Designing a minibinder against D-aminoacyl-tRNA deacylase

The surface this binder covers on D-aminoacyl-tRNA deacylase from Shewanella denitrificans is a stretch of β-sheet and its neighboring loops. The 71-residue minibinder pairs its fourth strand with a target strand and lays a helix against the sheet. All structures here are models, and every effect on binding is computed from them rather than measured.

Target sequence: MIALIQRVKSASVQVDAEIVGKIDSGLLVFLGVEQQDNIEAMEKLATKVISYRIFNDENGKMNLSLKQAGGALLCVSQFTLAADTGRGLRPSFSKAATPEQANHLYEAFIDYCRLQGVETQIGRFGADMQVSLINDGPVTFNLQV

Starting binder: GISLENDGSLRIVLRDDDSEDPILVIIARRNEEDPNEFVIEISGFFNVSPEALLEALQAMDEAARELFLNQ

Each variant is compared with the baseline, the best design so far.

Should E41T, F46A and N47F together be considered a gain-of-binding variant? The binder's strand residue E41 only grazes target Q130, V131 and S132. In the following loop, F46 hydrogen-bonds through its backbone to target T80, which N47 brushes.

Result: Yes, a slight gain is predicted, and this becomes the baseline. T41 rests against target S132, while A46 loses the hydrogen bond and F47 skims target P91. These contacts do not clearly explain the gain.

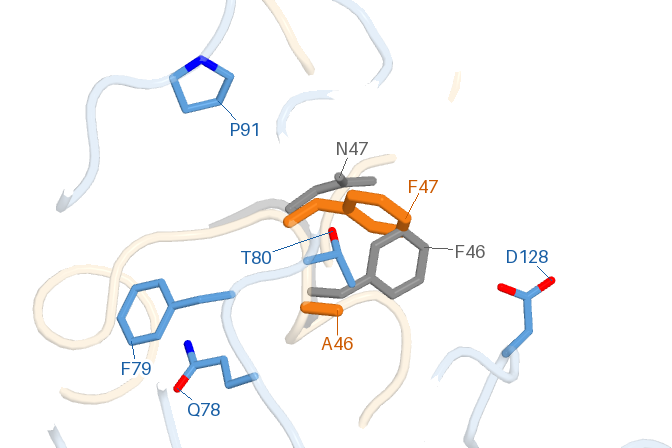
F46A and N47F near target Q78, F79, T80 and P91, with old side chains gray, new ones orange and target residues blue. Dashes in these pictures mark polar contacts in a single prediction; the description keeps to bonds found in a majority of the models.

Could P50M and L57I boost affinity? Both lie in the binder's helix, where P50 contacts target I2 and F79, and L57 scarcely reaches target L4 and F30.

Result: Yes, modelled binding rises slightly, and both are kept. M50 meets target I2, L4, F30 and Q78, and I57 settles against target L4 and Q6. Together they probably fill the space between helix and sheet better.

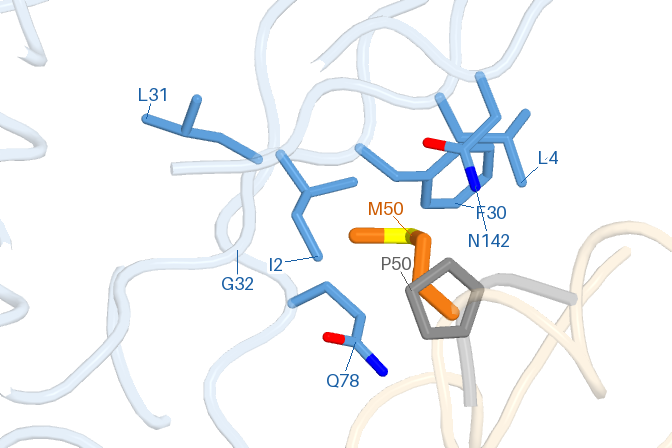
P50M among target I2, L4, F30 and Q78.

If the binder carried D21E and V39I, would it bind more strongly? Its loop residue D21 has no lasting target contact, and its strand residue V39 lies against target I134.

Result: No, predicted binding stays about the same, and the baseline stands. E21 remains unengaged and I39 still meets target I134, so the extra carbons seem to add little.

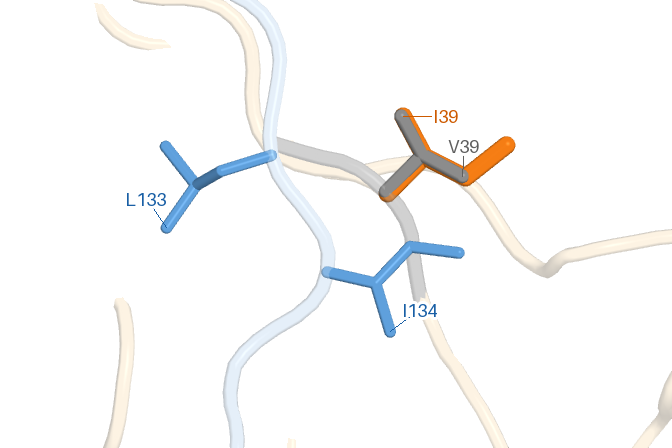
V39I beside target L133 and I134.

Does a variant with F38L, F45Y and L54N lose or gain affinity? Binder F38, on the strand, grazes target L133 through N135. Loop residue F45 nestles among target F30, V76, Q78, M129 and V131, and helix residue L54 touches target L4.

Result: It is predicted to lose affinity and is dropped. L38 gains a backbone hydrogen bond with target N135, N54 contacts target L4 and N142, and Y45 keeps most of the old partners. Placing a hydroxyl in that largely nonpolar pocket may be costly, though the three effects cannot be separated.

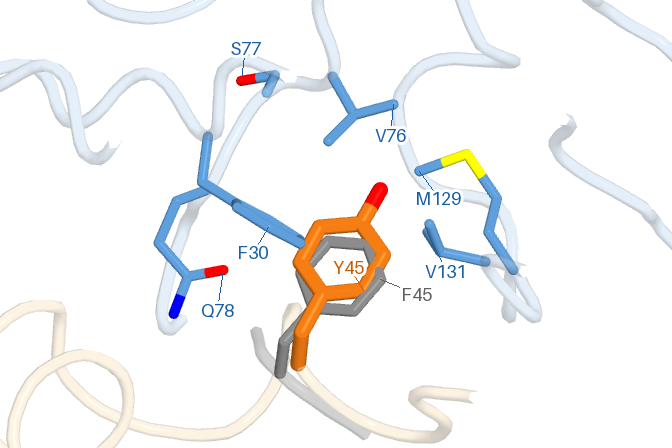
F45Y among target F30, V76, Q78, M129 and V131.

Will V39I with A52E let the binder engage more strongly? Binder V39 contacts target I134, while A52, in the helix, has no regular partner on the target.

Result: No, it is expected to engage about as strongly, so neither is kept. I39 again meets target I134, and E52 only brushes target R87 and R90. New hydrogen bonds from the binder's loop backbone to those arginines bring no evident net benefit.

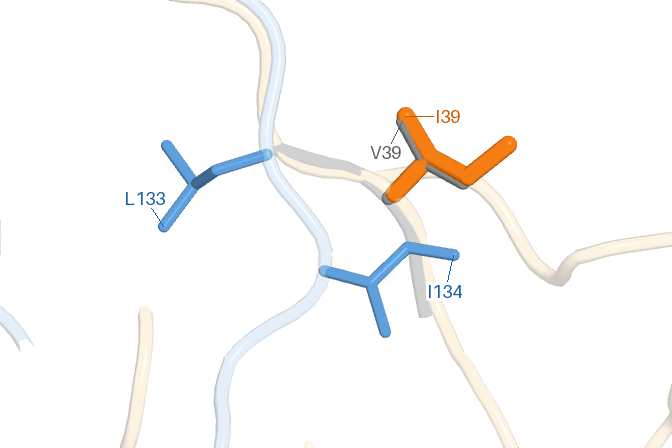
V39I next to target L133 and I134.

Should A46T with I57W count as a gain-of-binding variant? The binder's loop residue A46 lightly touches target F79 and T80, and helix residue I57 sits on target L4 and Q6.

Result: No, it loses binding in the prediction, and the baseline is unchanged. The T46 backbone bonds to target T80 and L81, while W57 spreads onto target F30, L133 and T140 and hydrogen-bonds to Q6. However, binder V39 and T41 lose packing, so the bulky tryptophan may disturb the strand's fit. Added contacts need not improve an interface.

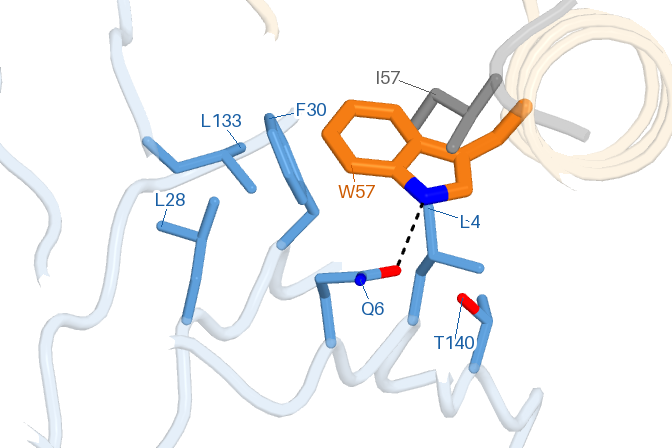
I57W among target L4, Q6, F30, L133 and T140.

Could I23L, F47A and S49T boost binding? I23, on the binder's third strand, contacts target G88 and L89. Loop residues F47 and S49 lean on target R87 and R90, respectively.

Result: No, computed binding stays level, and none is carried forward. L23 meets target L89 and R90, A47 makes only glancing contact, and T49 forms a backbone hydrogen bond with target L89. Contacts along this target loop seem merely to be traded.

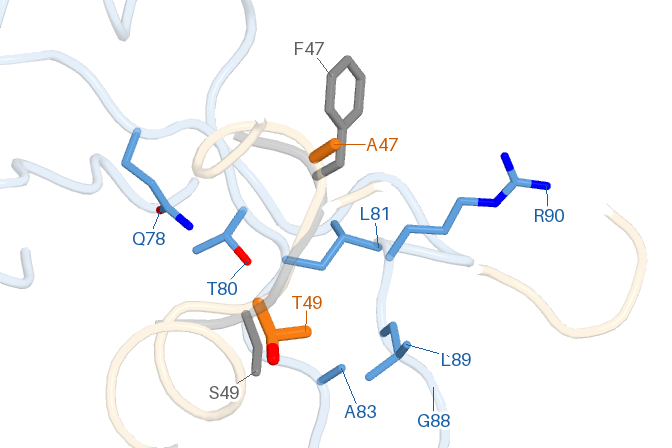
S49T and F47A near target L81, G88, L89 and R90.

If the binder carried I40S, F45K and L54T, would binding get stronger? Its strand residue I40 lies against target L133 and pairs with that residue's backbone. F45 occupies the pocket around target F30 and V131, and L54 touches target L4.

Result: Yes, it is predicted to get slightly stronger, making this the baseline. The binder shifts on the target, and K45 exchanges the pocket for a salt bridge with target D128. S40 keeps the old contacts and hydrogen-bonds to target N135, as does the binder's F38 backbone, while T54 bonds to target N142. These polar links may offset the vacated pocket.

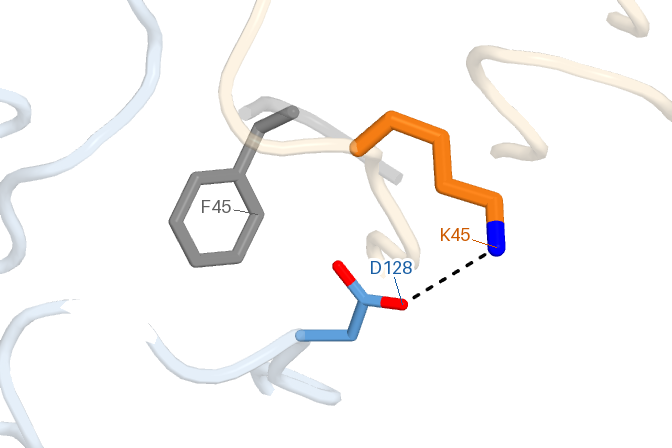
F45K and target D128, with the old binder laid onto the new pose.

Does S43W with D61V lose or gain affinity? The binder's strand residue S43 skims target M129 and Q130. Helix residue D61 touches target P138 and hydrogen-bonds to T140.

Result: It loses modelled affinity and is set aside. W43 lies on target Q130, and V61 retains target P138, but its side chain cannot hydrogen-bond. Losing the link to target T140 is a plausible cause, although the tryptophan may contribute.

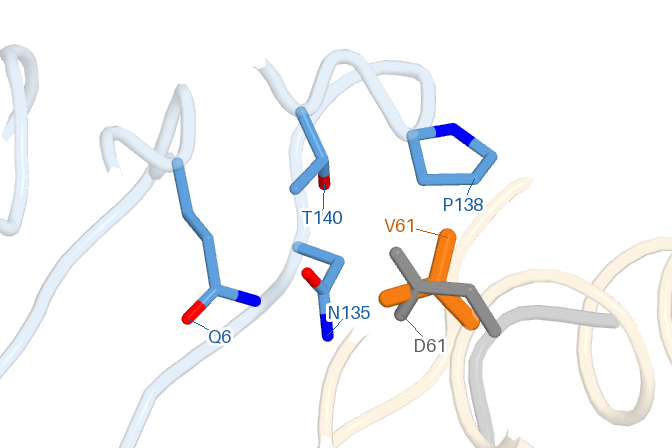
D61V near target Q6, N135, P138 and T140.

Will D17E and K45F let the binder engage more strongly? Both are in binder loops, where D17 makes no persistent target contact and K45 pairs with target D128.

Result: Yes, slightly more strongly by prediction, and both enter the baseline. E17 stays unengaged, while F45 returns to target F30, V76, Q78, M129 and V131, its backbone bonding to Q78. Refilling the pocket is the likelier cause, which suggests the earlier lysine variant gained through its other substitutions.

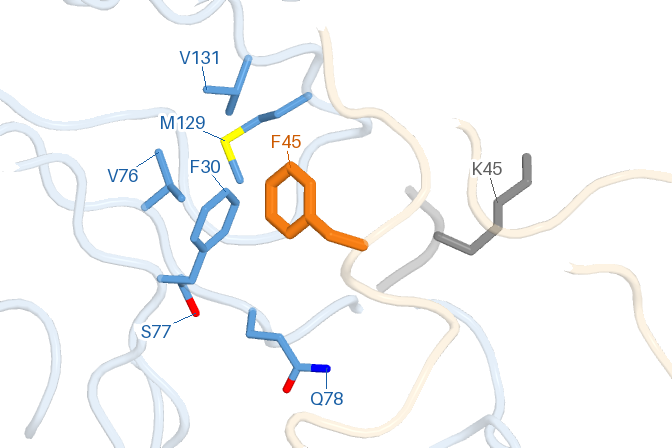
K45F among target F30, V76, Q78, M129 and V131, with the old binder laid onto the new pose.

Should S40V be considered a gain-of-binding variant? Binder S40 contacts target L133, pairs with its backbone and hydrogen-bonds to target N135.

Result: No, predicted binding falls, so serine stays. V40 preserves the contacts with target L133 but loses the bond to N135, and a bond from the binder's F38 backbone to N135 also disappears. This lone substitution suggests that the serine hydroxyl supports a small polar network.

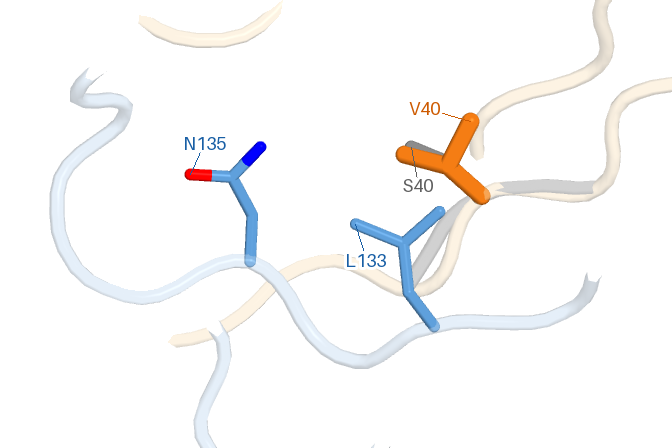
S40V beside target L133 and N135.

Could D61N boost affinity? In the binder's helix, D61 rests on target P138 and hydrogen-bonds to target T140.

Result: No, binding is expected to stay level, and aspartate remains. N61 keeps both contacts and adds a bond to target Q6, while binder I57 loses some packing. Hydrogen bonding seems to matter more here than charge.

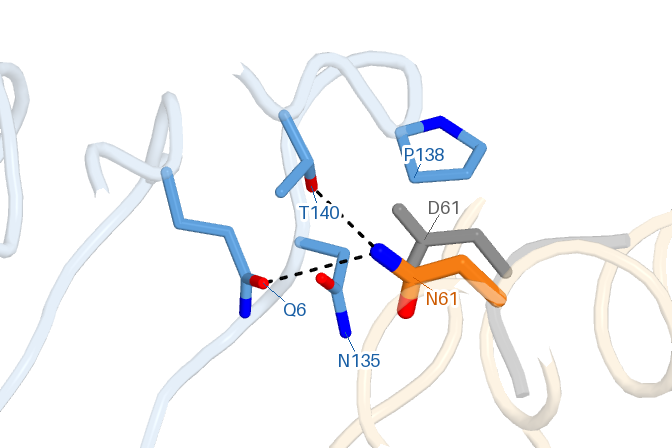
D61N near target Q6, N135, P138 and T140.

If the binder carried F45L, A46F and D61M, would its hold get stronger? Its F45 fills the pocket beside target F30, A46 grazes target Q78 through T80, and D61 bonds to target T140.

Result: No, it is predicted to weaken, and the baseline stands. F46 gains broad contact, including target F79, L81 and D128. However, L45 packs against only target F30, and M61 touches target N135 and P138 without bonding to T140. Either loss, or the bulk of F46, could be responsible.

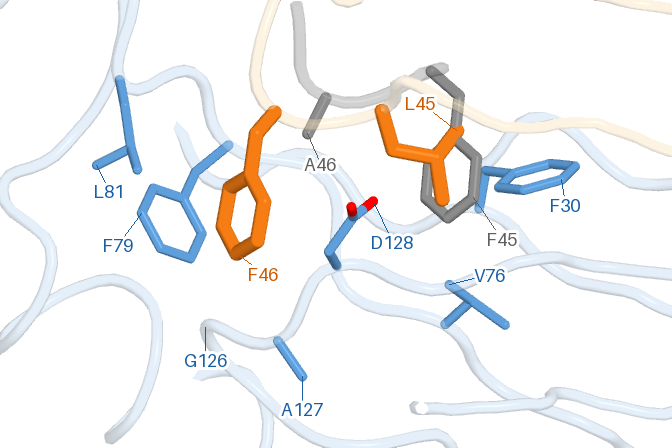
F45L and A46F among target F30, V76, F79, L81 and D128.

Does A46G lose or gain affinity? The binder's loop residue A46 makes only faint contact with target Q78, F79 and T80.

Result: It gains slightly in computed affinity and is kept. The G46 backbone bonds to target T80, binder G44 pairs with target M129, and binder L24 and I42 reach target F79, although F45 loses target F30 and V76. Phenylalanine and threonine also bonded to T80 from this position, so glycine's advantage may be flexibility that lets the loop resettle.

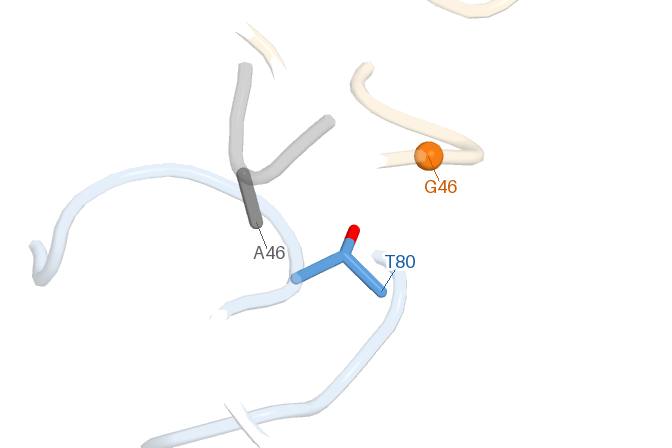
A46G and target T80, with the old binder laid onto the new pose.

The best design overall carries D17E, I40S, E41T, F46G, N47F, P50M, L54T and L57I. Its slight steps add up to far better predicted binding than the start, with a confidently modelled interface.

Final binder: GISLENDGSLRIVLRDEDSEDPILVIIARRNEEDPNEFVSTISGFGFVSMEALTEAIQAMDEAARELFLNQ

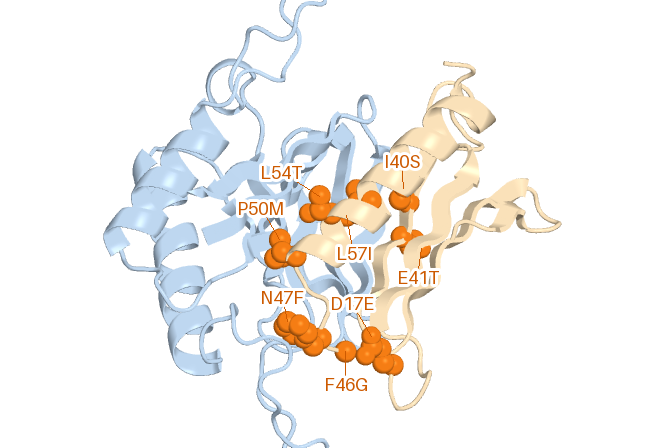
The final complex, with the target pale blue, the binder pale orange and side chains that differ from the start as orange spheres.

Against this target, the predictions favor a binder strand whose positions 38, 40, 42 and 44 pair with the backbone of target N135, L133, V131 and M129. Serine is preferred to valine at binder position 40, and glycine to alanine at 46, each shown by a single substitution. Phenylalanine at 45 fares well against the alternatives tried, though its pocket contacts recede in the final model.

On the binder's helix, where the evidence comes mostly from combined substitutions, the predictions favor nonpolar M50, L53 and I57 over the sheet around target L4 and F30. Hydrogen-bonding side chains accompany them: threonine at 54 for target N142, and aspartate or asparagine at 61 for target T140. Variants with tryptophan at 43 or 57, tyrosine or leucine at 45, or a nonpolar residue at 61 are disfavored, and extra contacts with the target loop from R87 to R90 bring no reliable predicted gain.